Q: What surface does this antibody Fv cover? The target is pyruvate kinase from Bacillota, possibly just one domain of it.

Target: MKGIIDRFEGDIAVIELENNEFIDVNISDLPKNISTGDVIELLDGKINLCIDETKHKKQAIEDLMDELFE

Starting design: VH: QVQLVQSGAEVKKPGSSVKVSCKASGGTFNIQAIHWVRQAPGQGLEWIGRIATFLNTANYNQKFKGRATITADKSTSTAYMELSSLRSEDTAVYYCARKKNTPHAALDYWGQGTLVTVSS VL: QIQLTQSPSSLSASVGDRVTITCSASSSVDVLYWYQQKPGKAPKAWIYYTSNLASGVPSRFSGSGSGTDYTLTISSLQPEDFATYYCQQSYSSSPTFGGGTKVEIK

Modelled complex:
């Protein structure tokens, strides 16, 4: 499941999940160098930063269009 | 609708431990944190800690660090709070609580409370 | 840990009175929450995100504030409003509650 860092309230990150629900996560439980707008993935009891996903969204869209694959 | 149902009242001796359970139903247990709050007779609300159930990570009010242990069992949708080295001042009603999954939620869902009495 | 100081700790008022309860934080917080509690019951969320009334809360209640200073106001006290009110911050990883304000009938 993916989500986006919506905002910080002190030591708490508020995350909007892809189902439009919101959850609070303690910043100490997040990867380092997290910022508002960063994409995260909740998988296997962990939260992984998808920081490259924002930068790679443009590249991934181009690659998918160029390759014409699913 | 989310419901939080807690284990029953307990009477404990000083120096022992108590483990209170909080079973969640009617919502997503494994995403939103479960908080623990206590209230001594005639006193205010005191936050003990929370568990981020998805991460299985807890954080605690410094006052209780070393005595409180908060855990969760995803398979039964149940959170637990264990308090060790009990003293008479630990006599209180213990609540579990949870936020709604909305952008600006308070602790909107509360268990019924569990009275823990510590007496010799 | 952010300390919340509520004032007054208790008050006596008559039905129809305007009541103001304050909550002062030891350091700046972005938002504040308020809970109502009646004897023998769990707290109820009352005002969330400083000024938003929880579902079912009468419009005579209002919340305001910023930074370190927050208020809960009851414009015209009613018999069902006699309760203890707690402020709460969740700005830090260790949320705290104020000491409570008991509102009693005169």
């Amino acid at each position: 499941m993916k989500g986006i860092i919506d905002r910080f309230e002190g030591d708490i990150a508020v995350i909007e999940l892809e189902n439009n629900e919101f959850i609070d996560v303690n910043i100490s439980d997040l990867p380092k160098n997290i910022s508002t707008g960063d994409v995260i993935e909740l998988l296997d009891g962990k939260i992984n930063l998808c920081i490259d996903e924002t930068k790679h969204k443009k590249q991934a869209i181009e690659d998918l269009m160029d390759e014409l694959f699913e | 609708q989310v419901q939080l149902v807690q284990s029953g009242a307990e009477v404990k001796k000083p120096g022992s431990s108590v483990k209170v359970s909080c079973k969640a139903s009617g919502g997503t247990f494994n995403i939103q944190a479960i908080h623990w709050v206590r209230q001594a007779p005639g006193q205010g609300l005191e936050w003990i800690g929370r568990i981020a159930t998805f991460l299985n990570t807890a954080n605690y009010n410094q006052k209780f660090k070393g005595r409180a242990t908060i855990t969760a069992d995803k398979s039964t949708s149940t959170a637990y709070m264990e308090l060790s080295s009990l003293r008479s001042e630990d006599t209180a009603v213990y609540y579990c609580a949870r936020k709604k999954n909305t952008p600006h939620a308070a602790l909107d869902y509360w268990g019924q409370g569990t009275l823990v009495t510590v007496s010799s | 840990q952010i300390q919340l100081t509520q004032s007054p700790s208790s008050l006596s008022a008559s039905v129809g009175d305007r009541v103001t309860i304050t909550c002062s934080a030891s350091s700046s917080v972005d938002v504040l929450y308020w809970y109502q509690q009646k004897p023998g019951k769990a707290p109820k969320a009352w005002i969330y995100y400083t000024s938003n009334l929880a579902s079912g809360v009468p419009s005579r209640f209002s919340g305001s504030g910023s930074g370190t200073d927050y208020t809960l106001t009851i414009s015209s006290l009613q018999p069902e409003d006699f309760a203890t009110y707690y402020c709460q911050q969740s700005y830090s990883s260790s949320p705290t509650f104020g000491g409570g304000t008991k509102v009693e009938i005169k």

A: It covers mostly strands and a short loop, where the target's acidic Glu9, Asp11, Glu21 and Asp24 lie among hydrophobic residues such as Leu17, Phe22 and Ile23. The heavy chain contacts the stretch from Glu21 to Asp24 and reaches Asp29, Leu42 and Ile47, while the light chain meets Glu9 to Asp11. All structures and binding outcomes here are computed predictions, not measurements. Numbering is sequential along each chain, rather than by an antibody scheme.

Q: With the starting antibody as the working design, what does heavy Lys99Asn + Asn101Lys do?

A: It is predicted to bind far worse. In the original CDR-H3, Lys99 forms a salt bridge with target Asp24, while Asn101 hydrogen-bonds to target Glu21 and pairs backbones with Phe22. The variant has no reliable pose, so I can only infer that the positive charge and the amide cannot trade places.

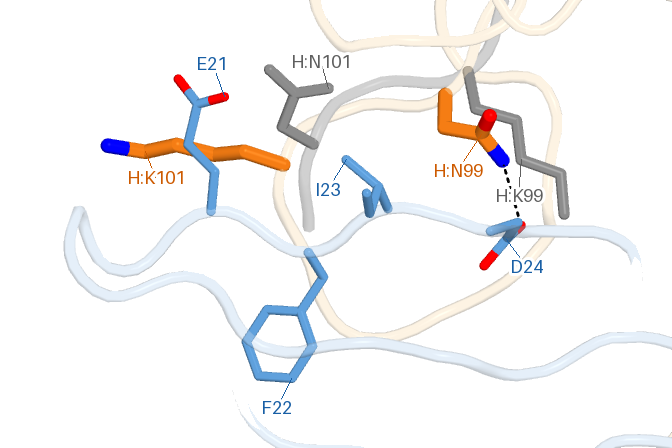
Heavy Lys99Asn + Asn101Lys near target Glu21, Phe22 and Asp24, with old side chains gray, new ones orange and target residues blue. Dashes in these pictures mark polar contacts in a single prediction; the text goes by what most predictions agree on, which may be fewer bonds.

Q: What about light Tyr91Ser + Ser93Arg?

A: This variant is predicted to bind worse. In CDR-L3, Tyr91 lies against target Glu9 and Gly10 and pairs backbones with Asp11, whereas serine only grazes Gly10. Arg93 trades a backbone hydrogen bond to target Asp11 for a salt bridge, which apparently cannot make up for the lost contacts.

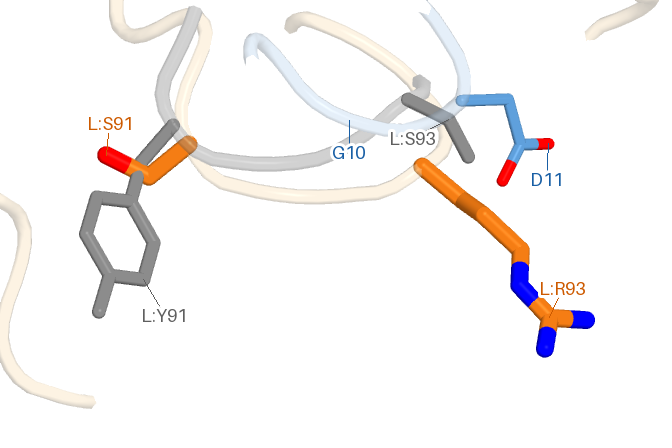
Light Tyr91Ser + Ser93Arg beside target Gly10 and Asp11.

Q: And light Tyr91Lys + Ser93Gly?

A: That pair is predicted to be strongly deleterious. It removes the ring over target Glu9 and Gly10 and the serine against Asp11. No dependable pose emerges, but lysine may lack the flat surface needed, and glycine may loosen the loop.

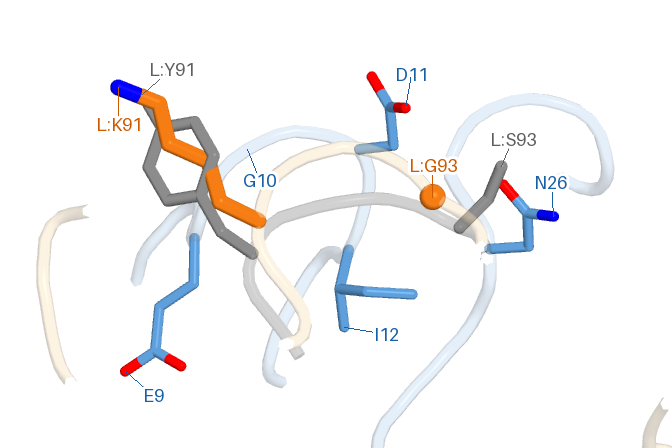
Light Tyr91Lys + Ser93Gly overlaid on the earlier pose, near target Glu9, Gly10 and Asp11.

Q: How does heavy Phe54Gln + Asn101Trp fare?

A: Predicted binding is much worse. Phe54, in CDR-H2, originally rests on target Leu42, Leu43 and Gly45. Glutamine may be too polar there, or tryptophan too bulky beside target Glu21, but the variant's placement is too uncertain to tell.

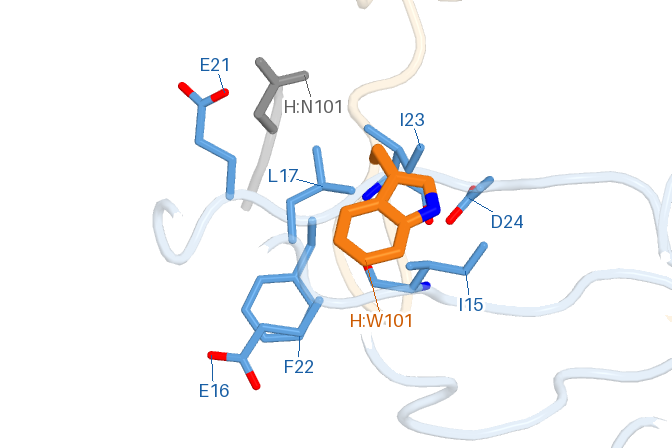
Heavy Asn101Trp overlaid on the earlier pose, near target Leu17, Glu21 and Phe22.

Q: What happens with heavy Pro103Leu + light Tyr33Ile?

A: It is predicted to bind far worse. Heavy Pro103 sits against target Phe22, and light Tyr33, in CDR-L1, brushes target Glu9. The new contacts cannot be established. Proline's rigidity may help shape CDR-H3, though either replacement could be responsible.

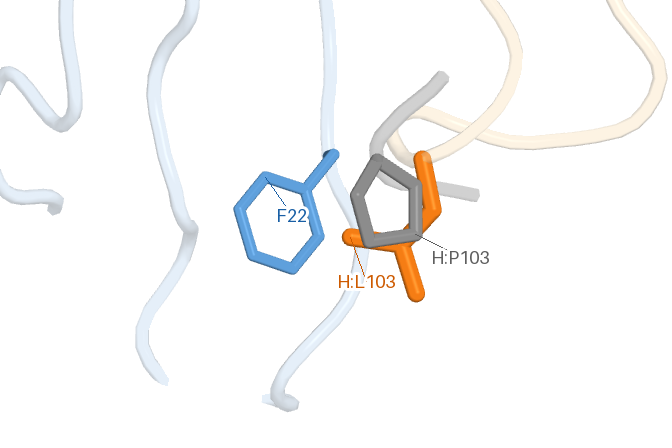
Heavy Pro103Leu overlaid on the earlier pose, beside target Phe22.

Q: What does heavy Ile31Leu + Phe54Pro change?

A: It is predicted to be about neutral, so the working design stays. Pro54 gives up the contacts around target Leu42, and the pose moves. Leu31, in CDR-H1, keeps target Ile23, loses Leu17 and pairs backbones with Asp24, which heavy Gln32 and Ala33 now also contact. Gains and losses seem to cancel.

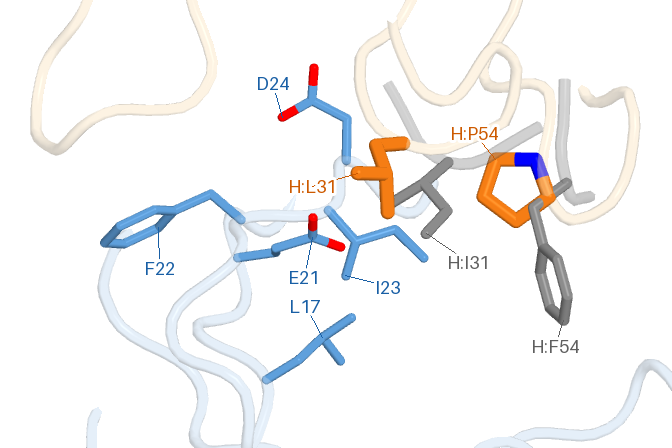
Heavy Ile31Leu + Phe54Pro near target Leu17, Ile23 and Asp24.

Q: How about heavy Asn101Tyr + His104Asn?

A: This is predicted to be highly deleterious. Both original side chains make hydrogen bonds, Asn101 to target Glu21 and His104 to target Arg7. Disturbing these may unsettle CDR-H3, although there is no trustworthy pose to check.

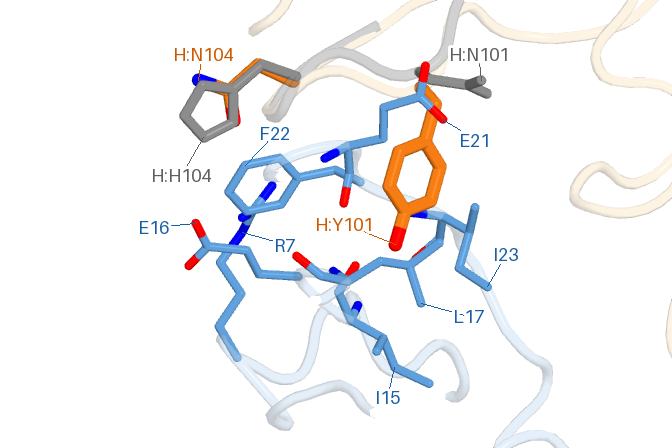
Heavy Asn101Tyr + His104Asn overlaid on the earlier pose, near target Arg7, Glu21 and Phe22.

Q: And heavy Asn101Tyr + light Tyr33His?

A: The variant is predicted to bind worse. Heavy Tyr101 loses asparagine's hydrogen bonds and only skims target Phe22 and Ile23, while light His33 makes no lasting contact. The antibody shifts, and light Tyr91 loses its backbone bond to target Asp11. A large ring seems to fit poorly at heavy position 101.

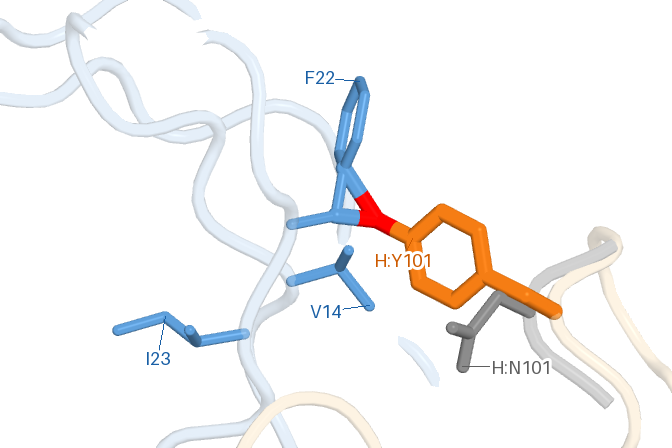
Heavy Asn101Tyr near target Val14, Phe22 and Ile23.

Q: What comes of heavy Ala105Leu + light Val31Leu?

A: It is predicted to bind better and becomes the working design. In CDR-H3, Ala105 has no stable contact, but leucine reaches target Glu9, Ile12 and Asp24. In CDR-L1, Leu31 settles against target Glu9, which valine only brushes. The longer side chains probably fill spare space, though their contributions cannot be separated.

Polar contacts rearrange too. Heavy Arg50 takes over the salt bridge to target Asp24 from heavy Lys99, which now bonds to the backbone of target Phe22. Light Tyr33 gains a hydrogen bond to target Glu9, and heavy Thr57 loses its bond to target Asp29.

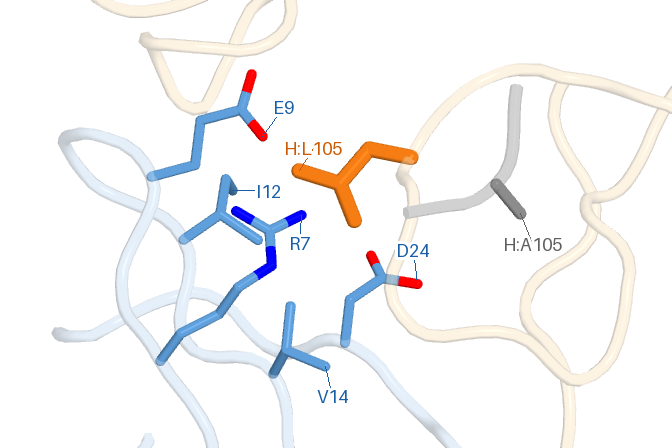
Heavy Ala105Leu among target Glu9, Ile12, Val14 and Asp24.

Q: From there, what does heavy Ile31Arg + Thr102Ser do?

A: Predicted binding is about the same, and neither replacement is kept. Arg31 exchanges packing against target Leu17 and Glu21 for a salt bridge with Glu21 and contacts with Ile23 and Asp24. Ser102, like threonine, hardly meets target Phe22. The pose shifts and heavy Arg50 loses its salt bridge, perhaps offsetting the gains.

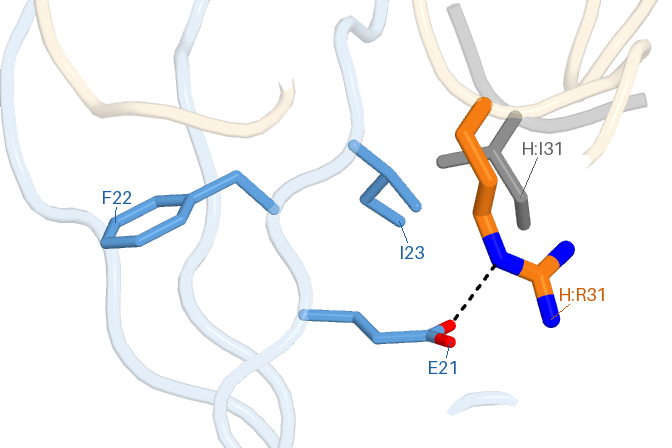
Heavy Ile31Arg beside target Glu21, Phe22 and Ile23.

Q: What about heavy Lys99Met + Asn101Ile?

A: That variant is predicted to bind far worse. In the working design, both residues hydrogen-bond to the backbone of target Phe22. Hydrophobic side chains cannot supply those bonds, a plausible cause, although the variant cannot be placed reliably.

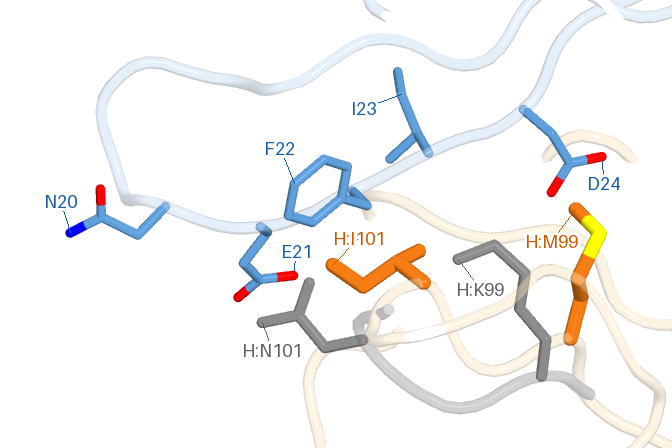
Heavy Lys99Met + Asn101Ile overlaid on the earlier pose, near target Glu21, Phe22 and Asp24.

Q: How does heavy Leu55Thr + light Ser92Arg compare?

A: It is predicted to be deleterious. Heavy Leu55 lies against target Asp29 and Ile47, and threonine adds a hydrogen bond to Asp29 but loses Ile47. Light Arg92 makes only glancing contact, as serine does. The hydrophobic contact may be worth more than the new bond.

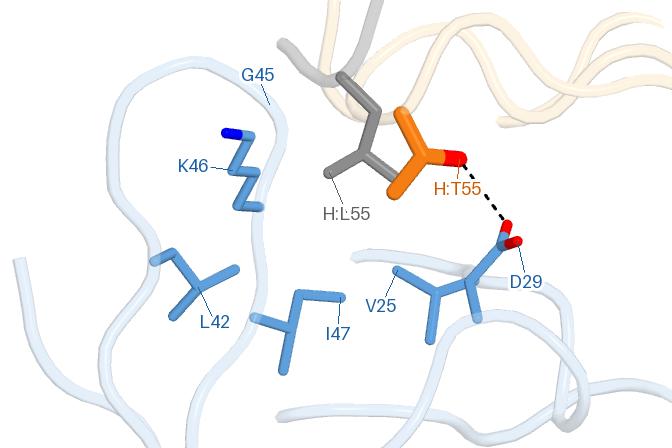
Heavy Leu55Thr near target Val25, Asp29 and Ile47.

Q: And heavy Leu105Ser + light Ser92Asp?

A: Binding is predicted to be much worse. Heavy Ser105 loses leucine's packing on target Glu9, Ile12 and Asp24, and the Asp24 salt bridge reverts from heavy Arg50 to Lys99. Light Asp92 scarcely touches target Asp11, but its negative charge may add to the cost.

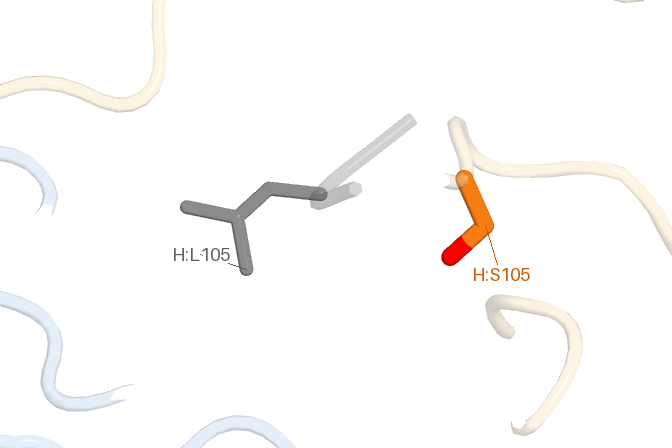
Heavy Leu105Ser, with no target residue close enough to be drawn.

Q: What is the effect of heavy Asn59Ser + His104Glu?

A: The pair is predicted to be strongly deleterious. Position 59, in CDR-H2, stays at the fringe near target Asn26, and Glu104 loses histidine's faint contact with target Arg7. Heavy Arg50 switches from target Asp24 to Asp11, and heavy Lys99 loses its bond to target Phe22. The replaced residues' own contacts hardly explain so large a drop, but repulsion from the acidic surface may contribute.

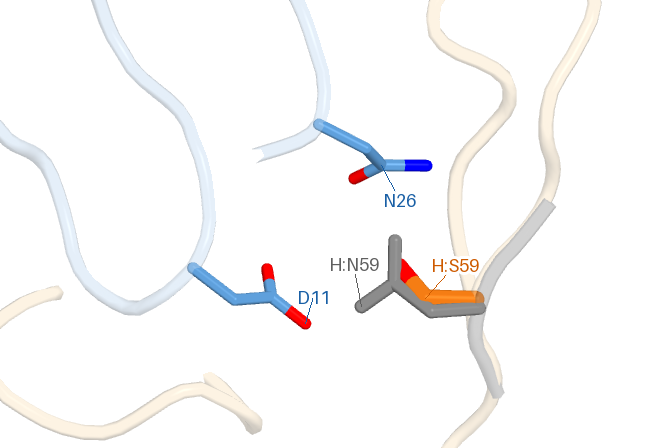
Heavy Asn59Ser near target Asp11 and Asn26.

Q: How about light Tyr49Glu + Ser93Arg?

A: It is predicted to be roughly neutral and is not carried forward. In CDR-L2, Glu49 replaces packing on target Arg7 with a salt bridge, but sits near the like charge of target Glu9. Arg93 exchanges faint contacts for a hydrogen bond to target Ser28. This hints that losing light Tyr91 is the main cost in the earlier Ser93Arg variant, though the backgrounds differ.

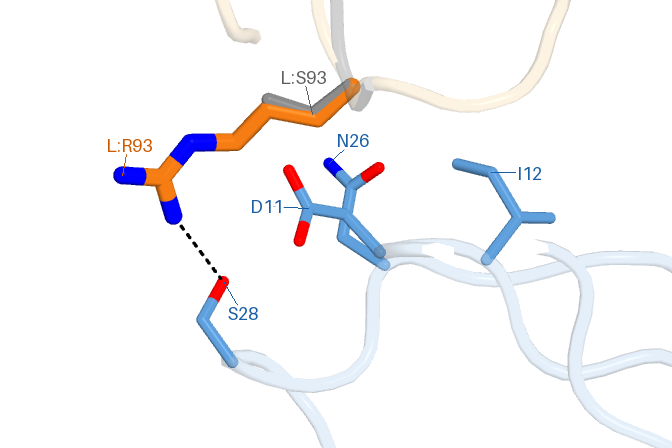
Light Ser93Arg near target Asp11, Asn26 and Ser28.

Q: What happens with heavy Thr102Phe + light Tyr91Arg?

A: This variant is predicted to bind far worse. In the working design, heavy Thr102 only grazes target Phe22, while light Tyr91 covers target Glu9 and Gly10 and pairs backbones with Asp11. The new contacts are too uncertain to describe. Losing that ring is again a plausible cause, though the bulky phenylalanine could also interfere.

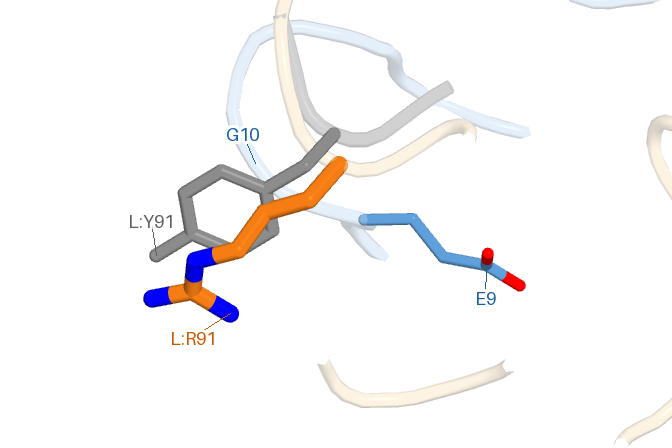
Light Tyr91Arg beside target Glu9 and Gly10.

Q: What does heavy Thr53Pro + light Ser93Ala do?

A: Predicted binding is essentially unchanged, and the working design stays. Neither residue at heavy position 53 holds a target contact, and light Ala93 skims target Asp11, Ile12 and Asn26 just as serine does.

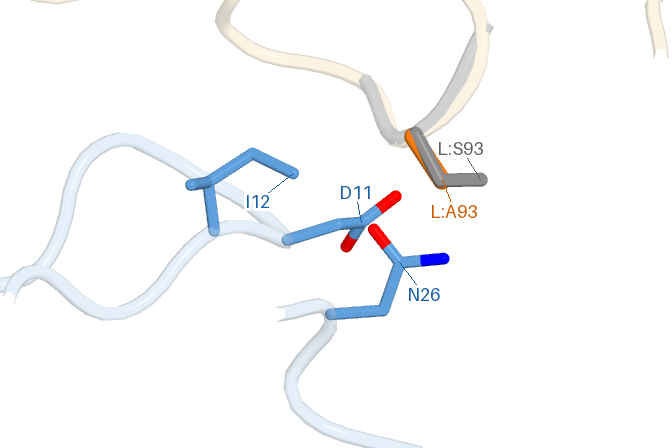
Light Ser93Ala near target Asp11, Ile12 and Asn26.

Q: And heavy Thr28Asn + Phe54Tyr?

A: It is predicted to bind better, and both replacements are kept. Phe54 here rests on target Ile23 and Leu42, whereas tyrosine lies along Ile23, Asp24 and Val25 and hydrogen-bonds to the Asp24 backbone. Heavy Gln32 loses a bond to target Phe22, and heavy Lys99 its packing on target Asp24. Heavy position 28 stays clear of the target, so tyrosine is the likelier cause, though no variant isolates it.

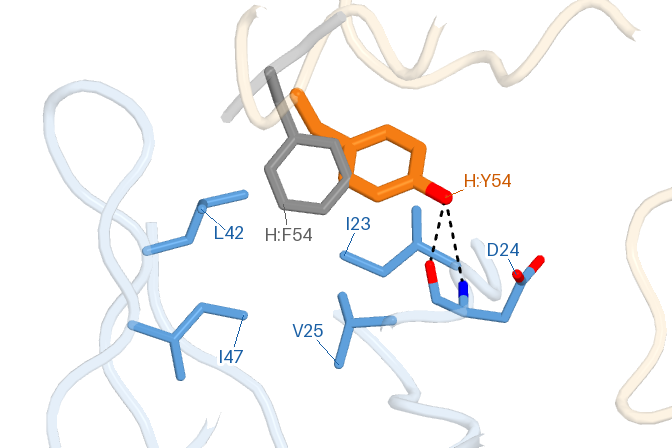
Heavy Phe54Tyr near target Ile23, Asp24, Val25 and Leu42.

Q: Which design comes out best overall?

A: The one carrying heavy Thr28Asn + Phe54Tyr + Ala105Leu and light Val31Leu. It is predicted to bind far better than the start, with moderate confidence in the modelled interface.

Final design: VH: QVQLVQSGAEVKKPGSSVKVSCKASGGNFNIQAIHWVRQAPGQGLEWIGRIATYLNTANYNQKFKGRATITADKSTSTAYMELSSLRSEDTAVYYCARKKNTPHLALDYWGQGTLVTVSS VL: QIQLTQSPSSLSASVGDRVTITCSASSSVDLLYWYQQKPGKAPKAWIYYTSNLASGVPSRFSGSGSGTDYTLTISSLQPEDFATYYCQQSYSSSPTFGGGTKVEIK

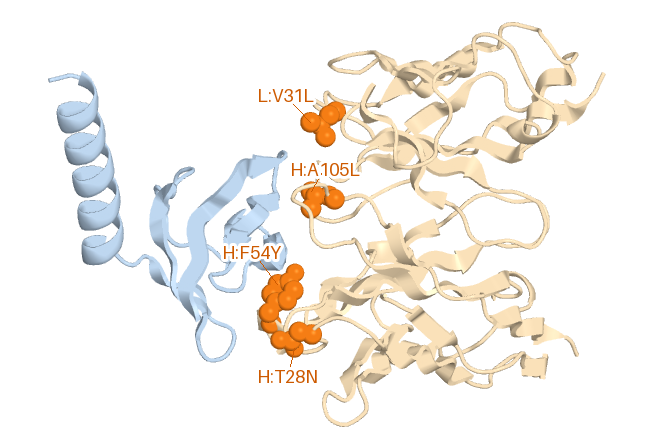
The whole final complex, with the target pale blue, the binder pale orange and side chains that differ from the start as orange spheres.

Q: What does this target want from a binder?

A: The predictions favor close packing combined with hydrogen bonds to the target's backbone. On the heavy chain, that means leucine at 105 over target Ile12 and Val14, leucine at 55 against target Val25 and Ile47, proline at 103 on target Phe22, and tyrosine at 54 along target Ile23 to Val25. They also favor polar donors: heavy Lys99 and Asn101 for the backbone of target Phe22, and heavy Arg50 for target Asp24. On the light chain, Leu31, Tyr33 and Tyr91 gather around target Glu9, while position 93 appears tolerant.

The predictions disfavor bulky replacements at heavy 101, small polar ones at heavy 55 or 105, loss of the light Tyr91 ring, and acids at heavy 104 or light 92. Since the replacements come in pairs, each assignment is an inference. Despite the acidic surface, variants that add positive charge bring no predicted gain, and the favored ones modestly enlarge a side chain while keeping the polar anchors.